# Substitutions in a minibinder against a RelE/ParE family toxin

The target was a type II toxin-antitoxin system RelE/ParE family toxin from Betaproteobacteria.

Target sequence: MLHVFIQPEAAQGLEAAVDYYAQAASPALAERFLIEFETTCANLAERPGIGSLRFAHLLEGAELRTWSLTRFPFRLFYFVEGDTLNILGVEHERRNIAPVPFRSSKKPD

Starting binder sequence: MKLKELFKKILKNMKGKNPISDIVAISIYFLQFLKRILKKNGMSMDPETFDKMERKYLSKLDPEDREAVEKFLKKVEEEEQ

This is the structural model for those sequences.
Amino acid sequence: MLHVFIQPEAAQGLEAAVDYYAQAASPALAERFLIEFETTCANLAERPGIGSLRFAHLLEGAELRTWSLTRFPFRLFYFVEGDTLNILGVEHERRNIAPVPFRSSKKPD
Amino acid sequence: MKLKELFKKILKNMKGKNPISDIVAISIYFLQFLKRILKKNGMSMDPETFDKMERKYLSKLDPEDREAVEKFLKKVEEEEQ
Repeated sequence: MLHVFIQPEAAQGLEAAVDYYAQAASPALAERFLIEFETTCANLAERPGIGSLRFAHLLEGAELRTWSLTRFPFRLFYFVEGDTLNILGVEHERRNIAPVPFRSSKKPD
Repeated sequence: MKLKELFKKILKNMKGKNPISDIVAISIYFLQFLKRILKKNGMSMDPETFDKMERKYLSKLDPEDREAVEKFLKKVEEEEQ
């Protein structure tokens, strides 16, 4: 339903997660992580309101939500703008809250 | 040929193999895997952001391994035509 757009900050988080699993010599885990990430984004694009507002105060001008992956210790930070679900962050759950920029968007096309 | 099988063949042919080069090559494979699943599911990422990640990993490889991986990336692009 909503178009998923992965912001540069979230891309950096994905890169870090892939490096972590590749470093552990577990290519299968890196693959499964990316599959669950994609599936989770698709679910949130269909039902964006299911994420927690715990961190909503970190972003002005949009309603920041968070959602934790089921099988991996990562959480997604996202907000809706127009027809777009913007993934702003992918962070390991045991780290502090990542700084979230006021607005860092590049749209498809 | 599947992306995974193509990449396994490239890894077999890399001459400068060491643990760091293998880890970097695997990371590049998963960036390509990410690119494909995003494209197939109608998701998008800024192309310059993706290119920057690839260039970062390519710069960590010995020249011989970098050429092998660049040939892999070219074959992936040709298969997506």

All structures and outcomes described here were computed, and none was measured experimentally.

## 1. I23->M

After I23->M, the binder was predicted to match the starting design in affinity. I23, in the binder's second helix, had rested against target A22 and Q23, whereas methionine kept only Q23. Elsewhere, binder Y29 gained a hydrogen bond to target E31, so small gains and losses may have cancelled. The substitution was not kept.

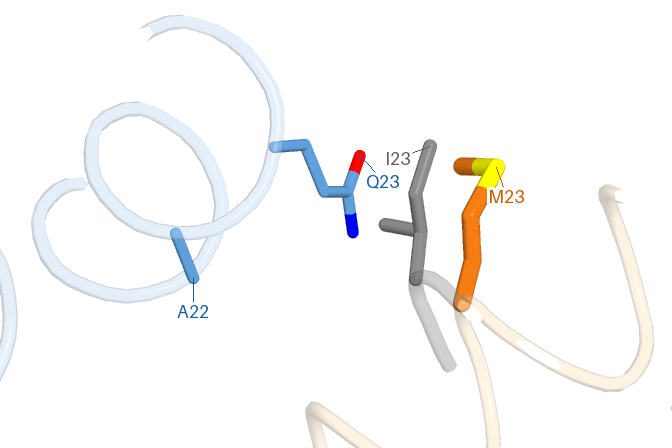
I23->M beside target A22 and Q23, with the old side chain in gray, the new one in orange and target residues in blue. Throughout, dashed lines are the polar contacts of just the one model drawn; the text goes by what most predictions agree on, which may be fewer bonds.

## 2. D46->N

In the model, D46->N left the binder holding the target about as tightly. This binder loop residue only grazed F5 and I6 on a target strand, as either acid or amide. Its charge apparently mattered little here, and D46 stayed.

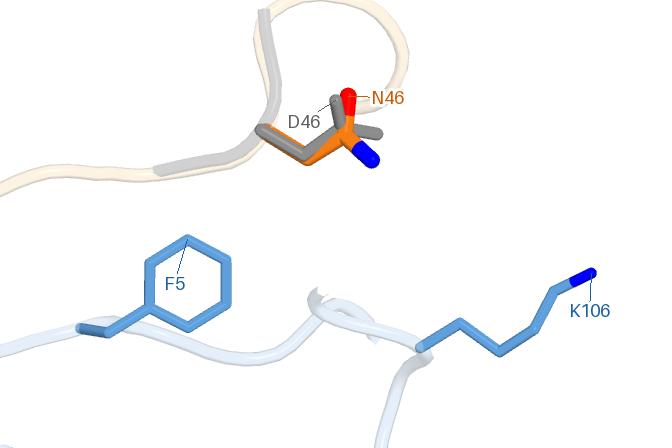
D46->N with target F5 and K106.

## 3. E48->A

With E48->A, binding was expected to stay level with the best design so far. Neither glutamate nor alanine at this position in the binder's third helix made a lasting contact with the target, so there was presumably little to lose or gain. E48 was retained.

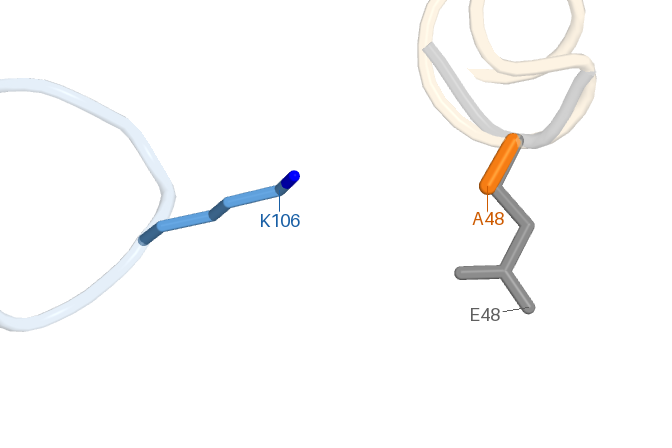
E48->A with target K106.

## 4. D46->L

D46->L gave a predicted affinity on a par with the best design so far. Where the binder's aspartate had only brushed the target, leucine lay against F5 and against K107 and P108 near the target's C-terminus. Contacts with a possibly mobile tail may be worth little, and the leucine was not adopted.

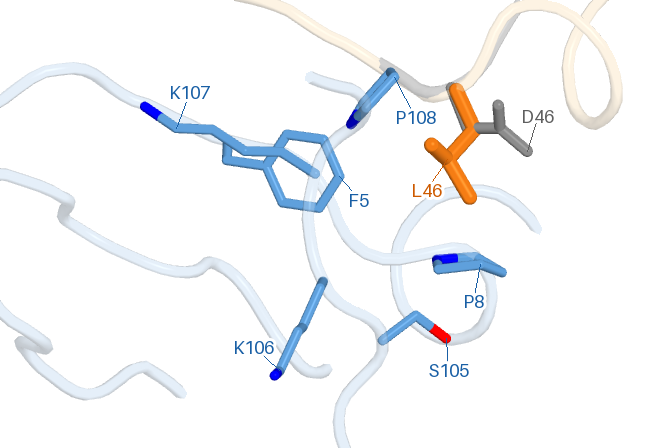
D46->L with target F5, P8 and S105 through P108.

## 5. M43->I

M43->I probably left the binder gripping the target just as firmly. From the binder's loop, M43 had bridged target strand residue V4 and helix residues E38, C41 and A42. The shorter, branched isoleucine kept V4 and E38 but traded the others for I6, while binder G42 lost its backbone hydrogen bond to target H3. Either hydrophobic shape seemed acceptable, and methionine remained.

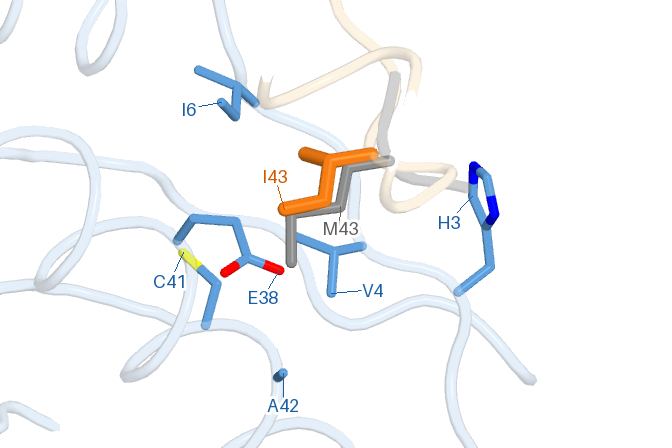
M43->I among target H3, V4, I6, E38, C41 and A42.

## 6. S27->R

Once S27->R was introduced, binding was expected to hold steady. In the binder's second helix, serine's hydrogen bond to target D19 became a salt bridge with added packing. However, binder Y57 lost its hold on the same aspartate, suggesting that arginine merely replaced an existing partner. The substitution was set aside.

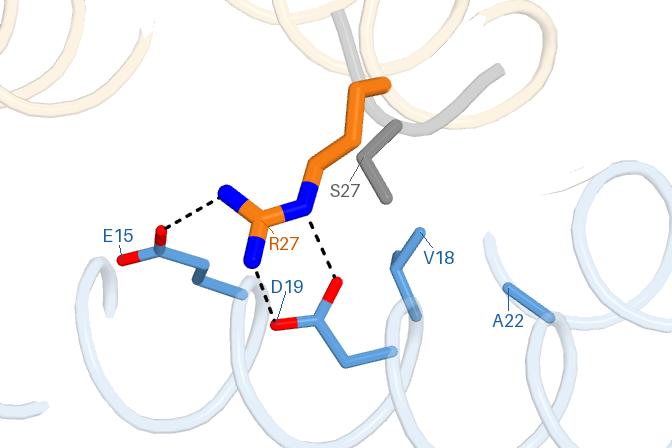
S27->R with target E15, V18, D19 and A22.

## 7. F30->Y

After F30->Y, the computed affinity was essentially unchanged. Both rings extended from the binder's second helix to target V18, P27, A30, E31 and L34, and tyrosine added a hydrogen bond to the backbone of P27. That bond may only have repaid the cost of taking a hydroxyl out of water. F30 stayed for the next step.

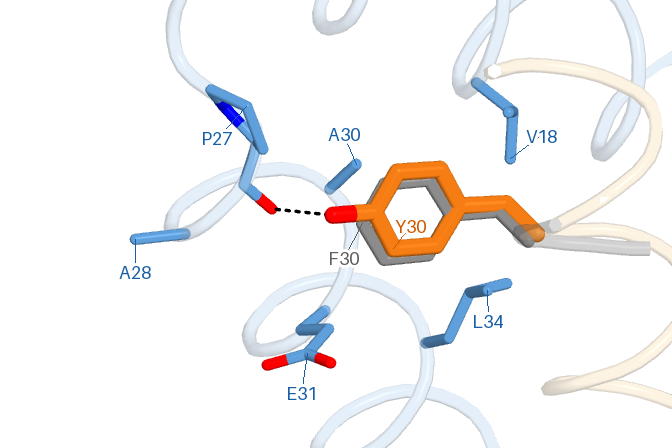
F30->Y against target V18, P27, A30, E31 and L34.

## 8. L34->I

L34->I was predicted to leave the binder holding the target far less tightly. The leucine, in the binder's second helix, had nestled against target L14 and L34, but isoleucine made no stable contact. Packing also disappeared between binder I37 and target L34, binder F33 and target E31, and binder N41 and target E38. Branching close to the backbone probably spoiled the fit along this stretch of helix, so the substitution was rejected.

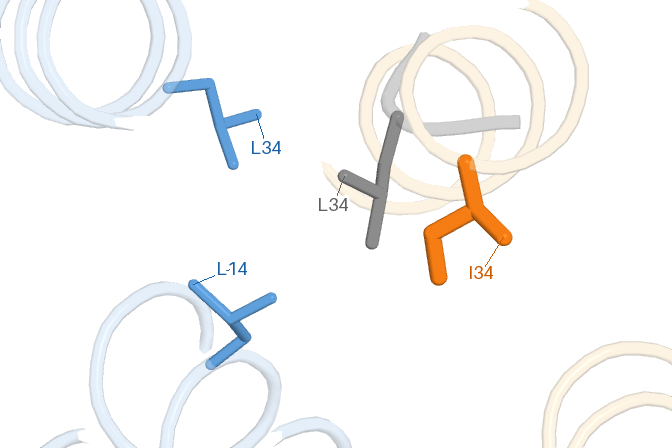
Binder L34->I with target L14 and L34.

## 9. M53->L

With M53->L, binding was expected to decrease relative to the best design so far. M53, in the binder's third helix, had lain across target A11 and E15, while leucine reached only E15. Binder F30 also shifted toward target L14, leaving P27, A30 and E31. Methionine's length and flexibility seemed to be needed to cover the small alanine, and it was retained.

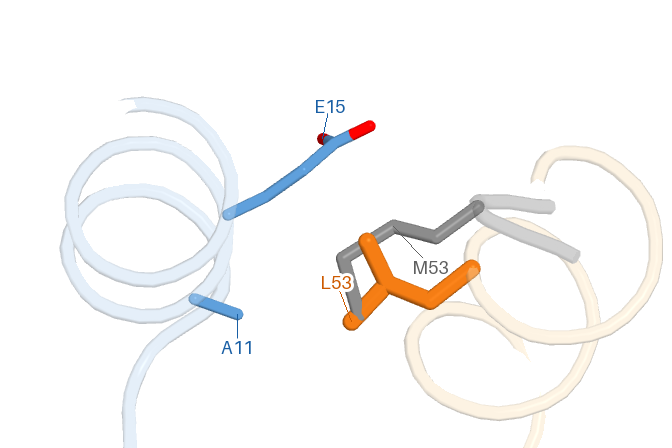
M53->L beside target A11 and E15.

## 10. M53->S

M53->S also brought a predicted loss in affinity. The binder's serine formed a hydrogen bond to target E15 but gave up the packing on both E15 and A11. Since leucine had missed A11 too, the simplest reading was that this site favored a long nonpolar side chain, for which an exposed hydrogen bond was a poor replacement. M53 stayed.

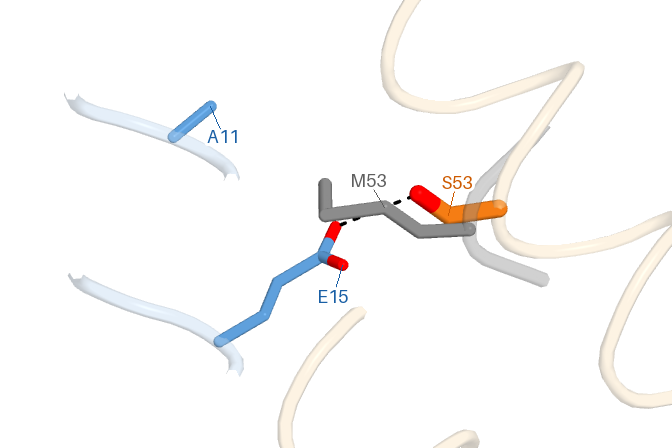
M53->S beside target A11 and E15.

## 11. F30->S

In the model, F30->S left the binder gripping the target far more tightly. Of the ring's broad footprint on the target, serine kept only V18. Meanwhile, binder I26 gained target A25 and P27, and F7 from the binder's first helix also reached P27, although hydrogen bonds from binder S27 to target D19 and binder Y57 to target E15 were lost.

A bulky ring, whether phenylalanine or tyrosine, may have kept its neighbors from settling onto the target. The contacts alone did not explain the size of the gain. This variant became the best design so far.

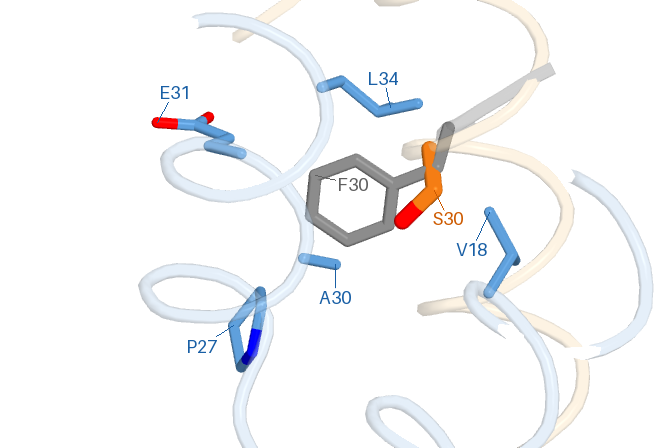
F30->S with target V18, P27, A30, E31 and L34.

## 12. I26->L + S30->Y

Once I26->L + S30->Y was applied, binding was expected to fall below the best design so far. The binder's tyrosine spread over target V18, A22, A30 and E31, but its leucine kept only A22, losing A25 and P27. Binder F7 also left P27. This fitted the idea that a ring at position 30 crowded out its neighbors, although the leucine could have contributed. Neither substitution was kept.

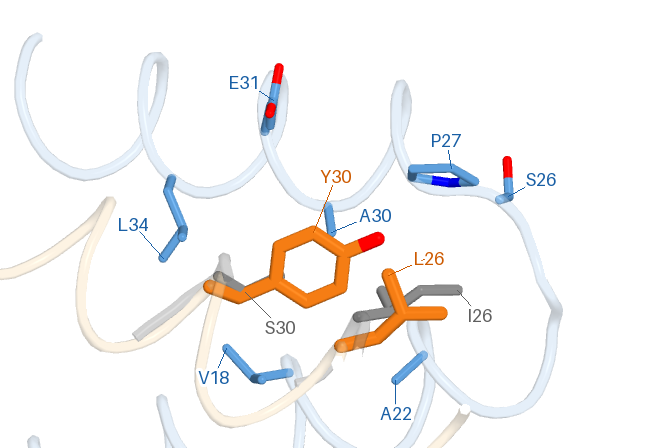
I26->L + S30->Y with target V18, A22, S26, P27, A30, E31 and L34.

## 13. S27->M + D46->Y

After S27->M + D46->Y, predicted affinity was about equal to that of the best design so far. The binder's methionine covered target V18, D19 and A22, which serine had by then only skimmed, while binder Y57 moved from D19 to E15. In the binder's loop, D46 had acquired a salt bridge to target K106, and tyrosine exchanged this for packing on F5 and P8. These trades may have balanced out, and the pair was dropped.

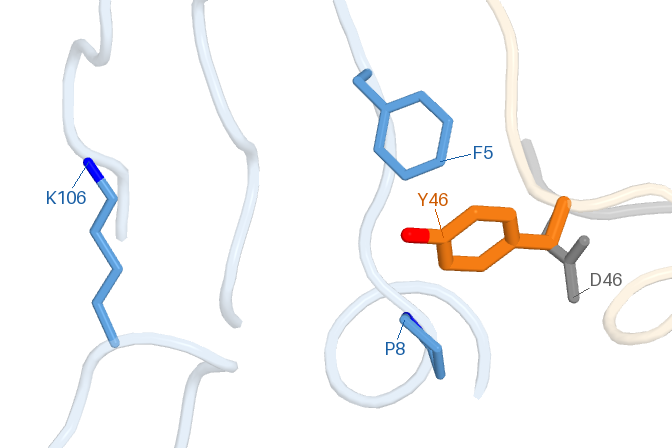
D46->Y with target F5, P8 and K106.

## 14. Y29->R + D46->G

Y29->R + D46->G probably left the binder holding the target much more weakly. Y29, in the binder's second helix, had packed against and hydrogen-bonded to target E31. Arginine formed a salt bridge there and leaned on target P27, which binder F7 no longer touched. Glycine lost the salt bridge to target K106 and may have loosened the binder's loop. Earlier replacements of D46 had been tolerated, but none was glycine, so the loss could not be assigned to either substitution. Both were discarded.

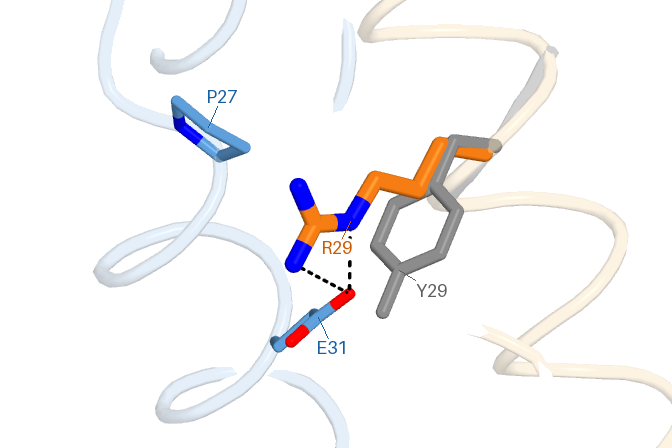
Y29->R with target P27 and E31.

## 15. S27->Q + N41->S

With S27->Q + N41->S, binding was expected to increase over the best design so far. The binder's glutamine packed against target V18 and A22 and hydrogen-bonded to D19, while binder Y57 stayed on that aspartate, as it had not with arginine or methionine. At the end of the binder's second helix, S41 preserved asparagine's packing and hydrogen bond with target E38. The contacts pointed toward glutamine as the source of the gain, but neither substitution was tested alone. Both were carried forward.

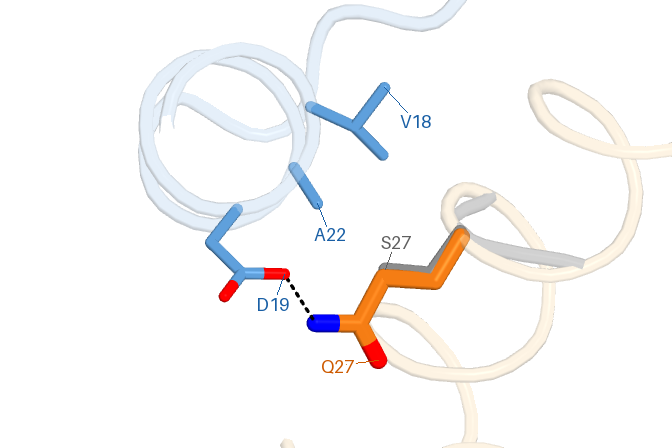
S27->Q with target V18, D19 and A22.

## 16. D46->P + Y57->K

D46->P + Y57->K led to a predicted drop in affinity from the best design so far. Proline in the binder's loop rested on target F5 and P8. In its third helix, lysine replaced tyrosine's packing and hydrogen bond on target D19 with salt bridges to E15 and D19. However, binder K56 lost its own salt bridge to E15, and binder Q27 left target V18. The adjacent lysines may have competed, or proline may have strained the loop. Neither substitution was kept.

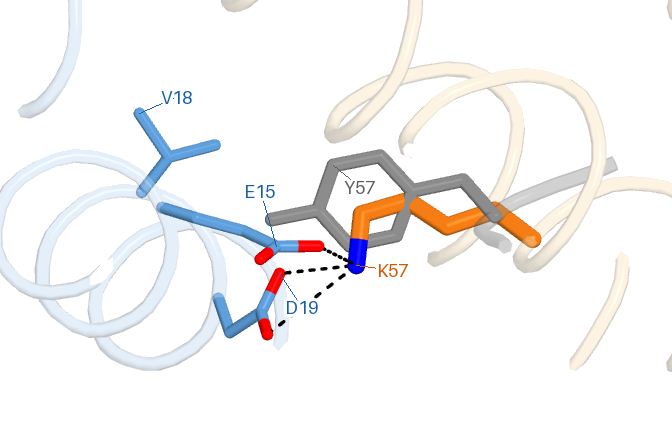
Y57->K with target E15, V18 and D19.

## The final design and what the target favored

The best design overall came from step 15. It carried S27->Q + F30->S + N41->S and was predicted, with a confidently modelled interface, to bind far better than the start.

Final binder sequence: MKLKELFKKILKNMKGKNPISDIVAIQIYSLQFLKRILKKSGMSMDPETFDKMERKYLSKLDPEDREAVEKFLKKVEEEEQ

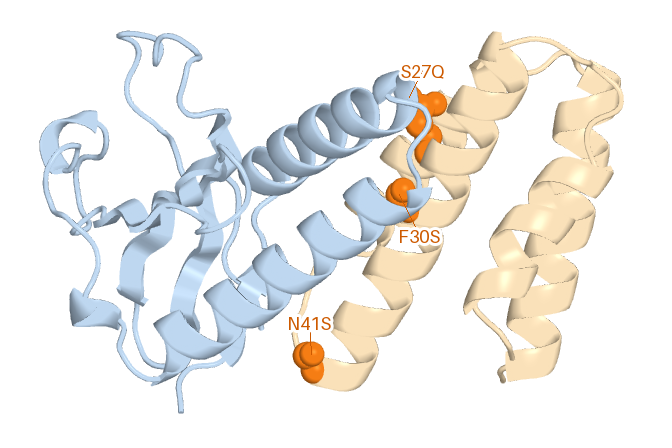
The final complex, with the target in pale blue, the binder in pale orange and side chains that differ from the start as orange spheres.

The predictions favored a hydrophobic face on the binder's second helix, with F33, L34 and I37 gathered around target L34, and L38 on target I6. Binder position 34 needed leucine's shape, since even its isomer was strongly disfavored. At position 30 they favored a small serine over an aromatic ring, apparently leaving room for binder I26 and F7 to meet target P27.

The binder's loop held the target's strand through S44 backbone hydrogen bonds to V4 and I6, flanked by hydrophobic M43 and M45, with isoleucine tolerated at 43. In the third helix, position 53 favored methionine reaching target A11 and E15 over leucine or serine. Binder positions 23, 46 and 48 offered no gain in the variants tried.

The target's acidic residues were served in the best model mostly by neutral hydrogen-bond donors that also packed: binder Q27 and Y57 at D19, Y29 at E31, and S41 at E38, with K56 supplying a salt bridge to E15. No variant that added a positive charge improved predicted binding. Overall, the predictions favored side chains that fitted alongside their neighbors, and argued against adding bulk or charge that displaced existing contacts.